Designing a nanobody against a YARHG domain-containing protein

The target was a YARHG domain-containing protein from Hyphomicrobiales, possibly a single domain of it.

Target sequence: MADQPCDQLWQQRNSIFKAGGYCFRTPRAIAAFGNAGCKYDNILDVPLSARDRQVVNDIQRIERIKACPR

Starting nanobody: DVQLQESGGGLVQAGGSLRLSCAASGSSLRDYTVGWWRQAPGKEREFVARINDKGIIKLADSVKGRFTISIDSAENTLALQMNRLKPEDTAVYYCFADDDWAYWGQGTQVTVSS

Modelled complex:
């Protein structure tokens, strides 16, 4: 995970939120994933499993260490 | 990115009031959903209040009628006015901001004594 490019990390993290029904707000994410059929306007309301929450947290930590653009 | 710093926590007697503040830098709070979560000892973090980027407010049922959330756009600060405090409101209060990424402050301790 730490060796992956920033775009790959960004896409992996946001694909989890897409699958959870999140309604993206940034132009980059809307262009990449779309909002058709989304259910949750707030990222903290998305009902992620404990495993998916841990994966997202791990990816976010690495994105911060690598100084990835959001 | 946005950086968040909470202040205003402390010790207060039951029935009292406190006002928490969250100073934001790096970005305007208006561009985010912003709010507060809290975590009591031995419990999971729980939602308290939020304002989205359209000004729509949501409060947890446990704080409705007692807590008020607001944004000062000129100061780029988020506030939580807490009235009629109860011992069960004792927790570390965290400011958050989110768009497609959740940002958190370090937390401020609120202790309500009987």
């Amino acid at each position: 995970m730490a060796d992956q490019p920033c775009d790959q990390l960004w896409q992996q993290r946001n694909s989890i939120f897409k699958a959870g029904g999140y309604c993206f707000r940034t132009p980059r994410a809307i262009a990449a994933f779309g909002n058709a059929g989304c259910k949750y306007d707030n990222i903290l309301d998305v009902p992620l499993s404990a495993r998916d929450r841990q994966v997202v947290n791990d990816i976010q930590r690495i994105e911060r260490i690598k100084a990835c653009p959001r | 990115d946005v950086q968040l710093q909470e202040s205003g926590g402390g010790l207060v007697q039951a029935g009292g009031s406190l006002r928490l503040s969250c100073a934001a830098s790096g970005s305007s709070l208006r561009d985010y959903t912003v709010g507060w979560w809290r975590q009591a000892p031995g419990k999971e973090r729980e939602f308290v209040a939020r304002i989205n980027d359209k000004g729509i407010i949501k409060l947890a049922d446990s704080v409705k009628g007692r807590f008020t959330i607001s944004i000062d756009s000129a100061e780029n600060t988020l506030a939580l006015q807490m009235n009629r405090l109860k011992p069960e409101d004792t927790a570390v209060y965290y400011c958050f901001a989110d768009d497609d990424w959740a940002y958190w402050g370090q937390g401020t301790q609120v202790t309500v004594s009987s």

The site included a target loop carrying Tyr22, Phe24, Arg25 and Thr26, a stretch from Asn42 to Asp45, and a patch where the helical residues Arg13, Gln60, Glu63 and Arg64 met Arg70. The 114-residue nanobody approached it mainly through its third complementarity-determining region (CDR3), with help from CDR1, CDR2 and the framework. Residues are numbered sequentially along each chain, without an antibody scheme. All structures and binding effects described here came from computation, and none was measured.

Round 1. After the CDR3 mutations Asp100→Phe/Ala102→Met, the interface was predicted to be far less stable. Asp100 had nestled against the target loop, hydrogen bonding to Tyr22, Thr26 and the backbone of Arg25 and Thr26, while Ala102 had touched target Leu44. The variant could not be placed reliably on the target and was dropped. Loss of the hydrogen bonds was a plausible cause, although the two mutations were not separated.

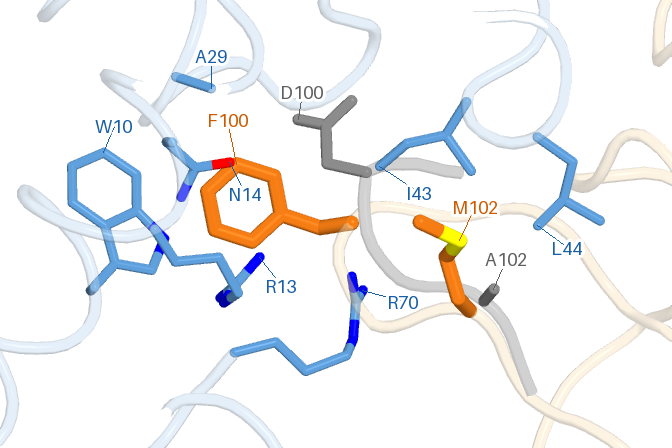
Asp100→Phe/Ala102→Met laid onto the earlier pose, with old side chains in gray, new ones in orange, and target residues including Arg13, Ile43 and Leu44 in blue. Here and below, any dashes link polar atoms that lie close in one sampled model; the text follows the consensus of the predictions, so the two can differ.

Round 2. Variant Tyr32→Glu/Asp99→Thr was predicted to be affinity-lowering. Tyr32 in CDR1 had only grazed target Arg25, whereas Asp99 in CDR3 had made a backbone hydrogen bond to target Tyr22 and a salt bridge with Arg70. No dependable binding geometry emerged to show which mutation mattered, and the starting design was kept.

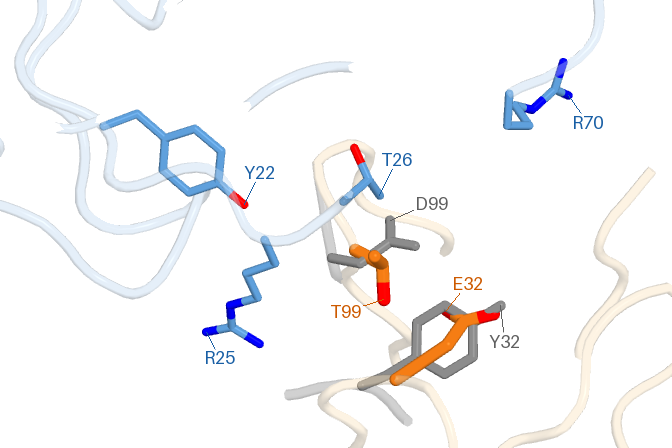
Tyr32→Glu/Asp99→Thr with target Tyr22, Arg25, Thr26 and Arg70.

Round 3. The computed effect of Asp100→Tyr was strongly unfavorable for binding. The variant's placement was uncertain, and it was discarded. Tyrosine can form hydrogen bonds, but its bulky, neutral ring probably could not replace a compact carboxylate against the backbone of target Arg25 and Thr26.

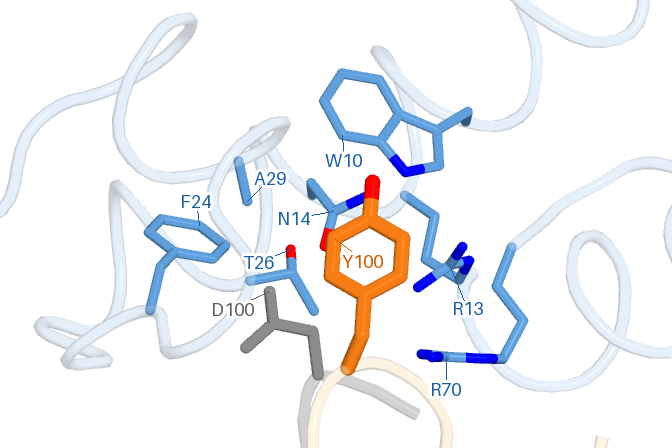
Asp100→Tyr laid onto the earlier pose, near target Arg13, Phe24 and Thr26.

Round 4. Under Asp100→Ile, the interface was expected to become much weaker. Again no trustworthy complex was found, and Asp100 stayed. Isoleucine is smaller than tyrosine but has no polar side-chain atoms, which suggested that the target loop needed aspartate's chemistry as well as its modest size.

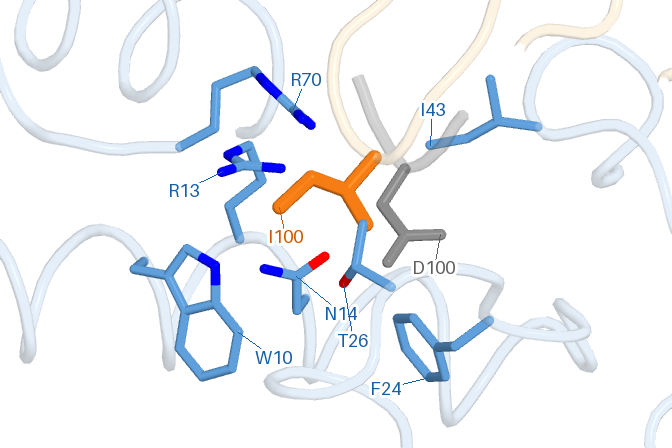
Asp100→Ile laid onto the earlier pose, near target Phe24, Thr26 and Ile43.

Round 5. After Asp99→Arg, the modelled interface was far more stable. Arginine lay against target Thr26, giving up the backbone hydrogen bond to Tyr22 and the salt bridge with Arg70, and binder Tyr103 also lost contact with Arg70. These contacts did not explain the gain, though breaking up the binder's run of three aspartates may have eased repulsion within CDR3. This variant became the best design so far.

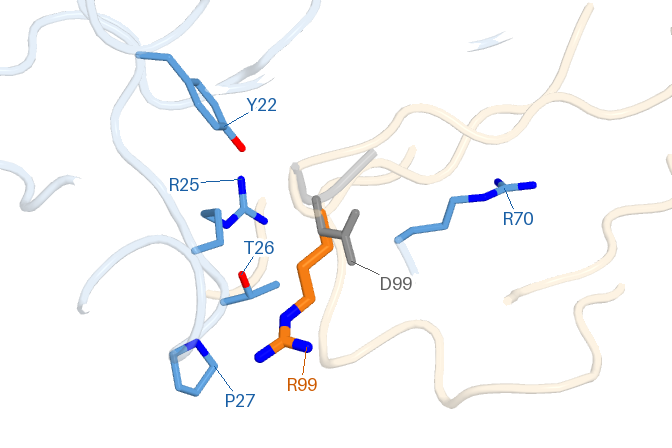
Asp99→Arg with target Tyr22, Arg25, Thr26 and Arg70.

Round 6. Variant Thr33→Trp was predicted to lower affinity. The CDR1 threonine had hydrogen bonded to target Arg25 and Asn42, whereas tryptophan rested against Asp41 and Asn42. Binder Arg50 and Ala102 also lost their packing against target Asn42 and Leu44, respectively. The large ring apparently did not repay the contacts it displaced, and it was not retained.

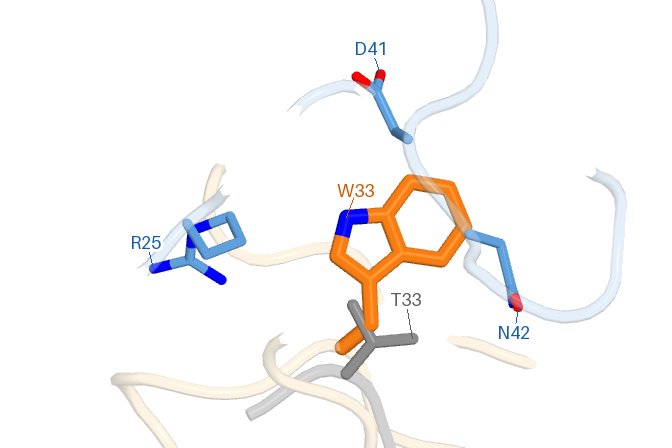
Thr33→Trp with target Arg25, Asp41 and Asn42.

Round 7. The computed effect of Asp98→Ser was favorable for binding. This CDR3 aspartate had touched target Ile43 and hydrogen bonded to its backbone, while serine bonded to Asn42. Binder Arg99 traded its Thr26 contact for a backbone hydrogen bond to target Tyr22, and binder Thr33 and Trp37 lost their respective links to Asn42 and Leu44. A small, neutral side chain may have been easier to bury here than a charged one. Ser98 joined Arg99 in the best design so far.

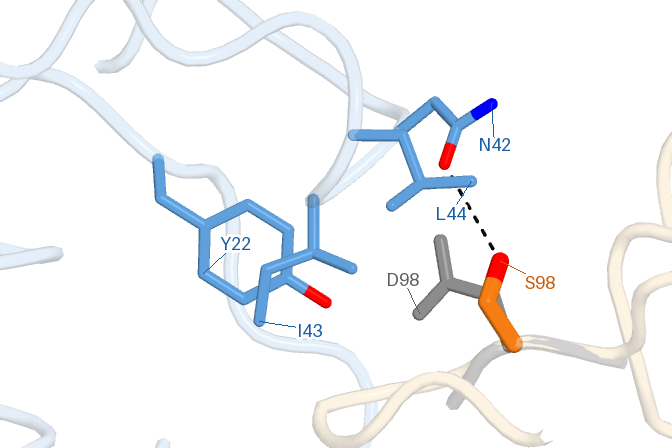
Asp98→Ser with target Tyr22, Asn42, Ile43 and Leu44.

Round 8. Under Ser98→Ala/Arg99→Tyr, the interface was predicted to become much weaker. Lacking a hydroxyl, alanine lost the hydrogen bond to target Asn42 and only brushed Asn42 and Ile43. Tyrosine kept the backbone bond to target Tyr22 and added packing against Arg25 and Thr26. Losing either the hydroxyl or the positive charge could have been responsible, and neither mutation was kept.

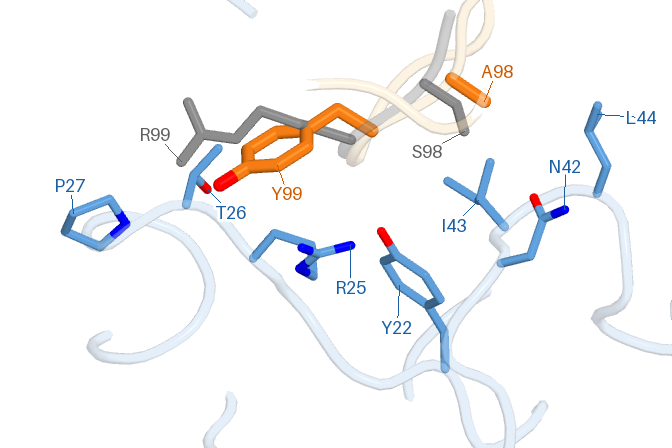
Ser98→Ala/Arg99→Tyr with target Tyr22, Arg25, Thr26, Asn42 and Ile43.

Round 9. After Ala102→Ile, the modelled interface was far less stable. Isoleucine reached target Ile43 as well as Leu44, and binder Trp37 regained Leu44, but Ser98 lost its hydrogen bond to target Asn42. The branched side chain may have fitted poorly among its neighbors despite the added contact, so alanine remained.

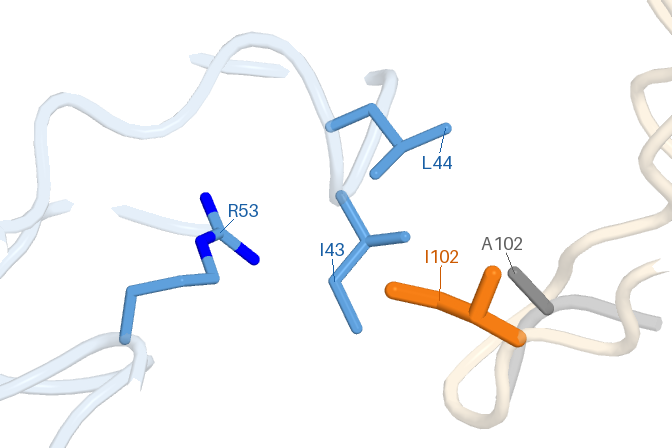
Ala102→Ile with target Ile43, Leu44 and Arg53.

Round 10. Variant Asp53→Phe/Arg99→Tyr was predicted to be strongly affinity-lowering. In CDR2, the salt bridge from Asp53 to target Arg25 gave way to packing against Arg25 and Asp41, while Tyr99 sat as in round 8. Binder Asp31, Thr33 and Lys54 gained contacts with target Arg25, Asn42 and Asp41, respectively. These apparently could not offset replacing two charged residues with aromatic ones, and the pair was dropped.

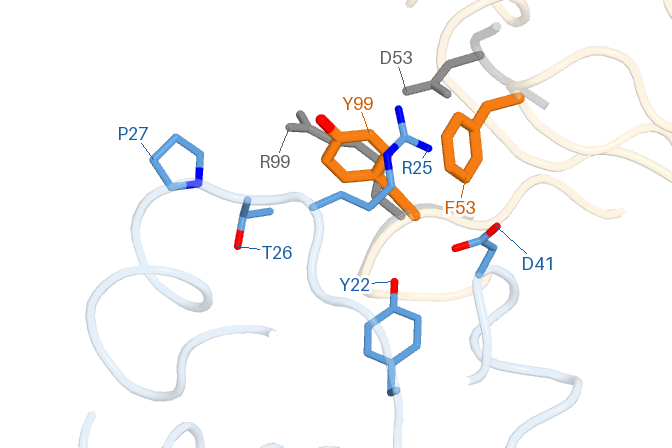
Asp53→Phe/Arg99→Tyr with target Tyr22, Arg25, Thr26 and Asp41.

Round 11. The computed effect of Arg99→Asn/Trp101→Ser was highly unfavorable for binding. Asparagine preserved the backbone bond to target Tyr22. Trp101 in CDR3 had spread across target Arg13, Gln60, Glu63, Arg64 and Arg70, whose long side chains offer a ring ample surface, but serine scarcely reached Arg13 and Ile43. Losing this packing probably hurt, although removing Arg99 may also have contributed. The variant was discarded.

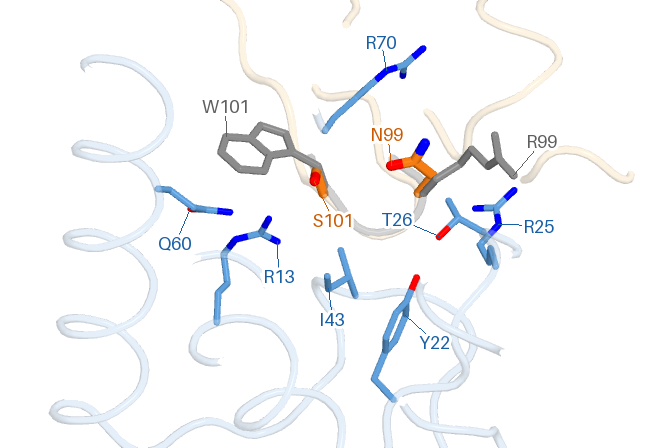
Arg99→Asn/Trp101→Ser with target Arg13, Tyr22, Ile43, Gln60 and Arg70.

Round 12. Under Asp100→Lys/Trp101→Gln, the interface was expected to become far weaker. The mutations reversed the charge facing the target loop and removed the neighboring aromatic ring, and either might have sufficed. No reliable binding mode was found, and the best design so far was unchanged.

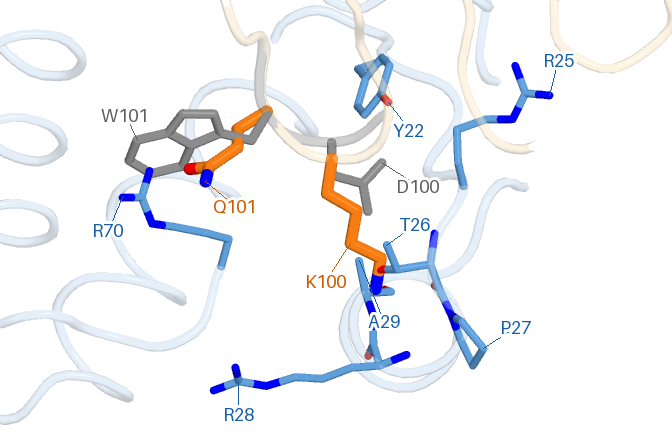
Asp100→Lys/Trp101→Gln laid onto the earlier pose, near target Tyr22, Arg25, Thr26 and Arg70.

Round 13. After Phe96→Asp, the interface was predicted to be more stable. At the base of CDR3, aspartate touched target Leu44 as phenylalanine had. Binder Trp37 regained its contact with Leu44, while Ser98 lost its bond to target Asn42. The smaller residue may have let the framework settle closer, but the contacts did not explain why a charge suited this spot. Asp96 was carried forward.

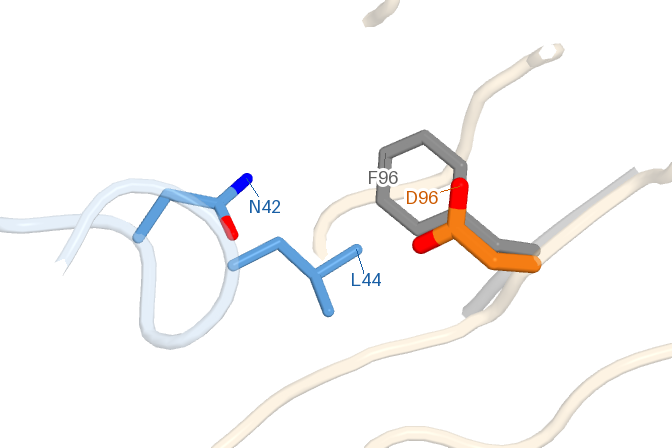
Phe96→Asp with target Asn42 and Leu44.

Round 14. Variant Ala102→Ile, now made alongside Asp96, was predicted to lower affinity sharply. Isoleucine kept the contact with target Leu44 and added Ile43 and a backbone hydrogen bond to Gln60, while Asp100 gained a backbone bond to target Arg13. However, Trp101 lost contact with target Arg64, suggesting that the two bulky neighbors could not both sit well. The mutation was rejected.

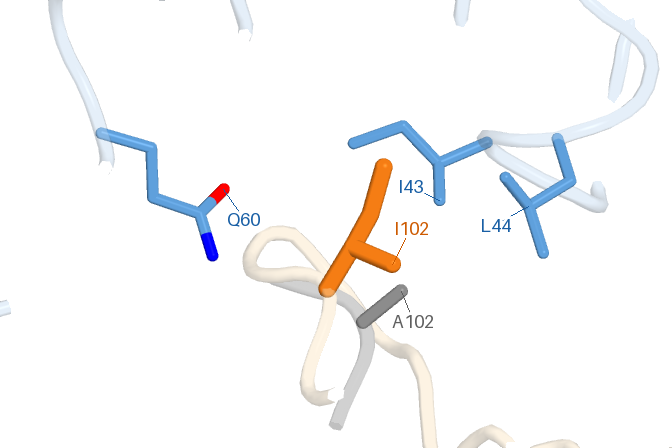
Ala102→Ile with target Ile43, Leu44 and Gln60.

Round 15. The computed effect of Arg50→Gly/Asp100→Gly was strongly unfavorable for binding. Arg50 in CDR2 had lain against target Asn42 and formed a salt bridge with Asp45, and Asp100 had gripped the target loop. Glycine removed both side chains and probably loosened the binder's backbone. The variant had no convincing position on the target and was dropped.

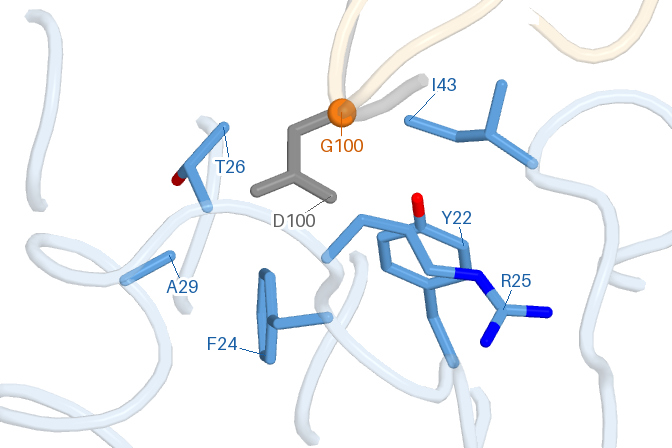
Asp100→Gly laid onto the earlier pose, near target Tyr22, Phe24, Arg25 and Thr26.

Round 16. Under Trp101→Phe/Ala102→Ile, the interface was predicted to become stronger. Phenylalanine kept all of tryptophan's target partners, including Arg64, while Ile102 and Asp100 made the same new contacts as in round 14. The two variants differed only at position 101, so the smaller ring plausibly made room for isoleucine. Phe101 was not tested with Ala102, leaving isoleucine's own contribution unknown. Both mutations were kept.

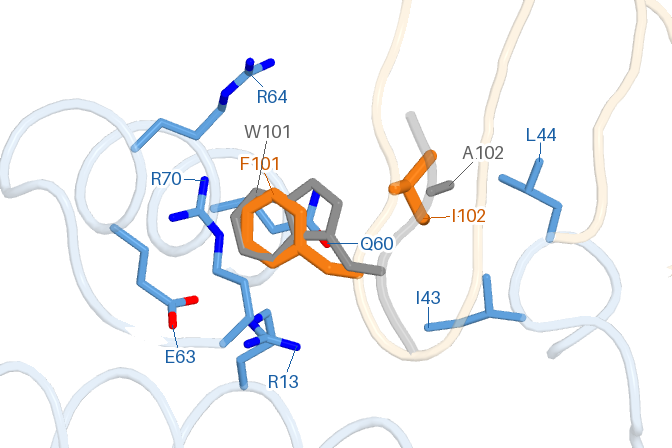
Trp101→Phe/Ala102→Ile with target Arg13, Ile43, Leu44, Gln60, Glu63, Arg64 and Arg70.

The best design overall carried Phe96→Asp/Asp98→Ser/Asp99→Arg/Trp101→Phe/Ala102→Ile. It was predicted to bind far better than the starting nanobody, and its interface was modelled with confidence.

Final sequence: DVQLQESGGGLVQAGGSLRLSCAASGSSLRDYTVGWWRQAPGKEREFVARINDKGIIKLADSVKGRFTISIDSAENTLALQMNRLKPEDTAVYYCDASRDFIYWGQGTQVTVSS

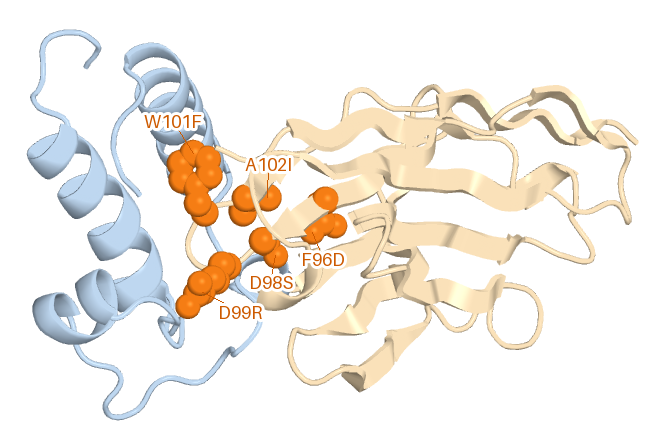
The whole final complex, with the target in pale blue, the binder in pale orange and the side chains that differ from the start as orange spheres.

Against this target, the predictions favored a binder built around Asp100, hydrogen bonded to the target loop from Tyr22 to Thr26, and an aromatic ring at 101, lying across target Arg13, Gln60, Glu63, Arg64 and Arg70. They preferred arginine to aspartate at 99, and favored serine at 98 and aspartate at 96, although those last two made no notable contact in the final complex. Around this core, binder Asp1, Arg50 and Asp53 formed salt bridges with target Arg70, Asp45 and Arg25, respectively, and the hydrophobic Trp37, Ile102 and Trp104 covered target Leu44.

The predictions argued against replacing Asp100, placing tryptophan at 33, or putting isoleucine at 102 beside Trp101 instead of Phe101. Small or polar residues at 101, tyrosine at 99 and loss of the CDR2 salt bridges were also disfavored, though only ever tested alongside other mutations. Added contacts alone were a poor guide to predicted affinity, and neighboring side chains were best chosen together.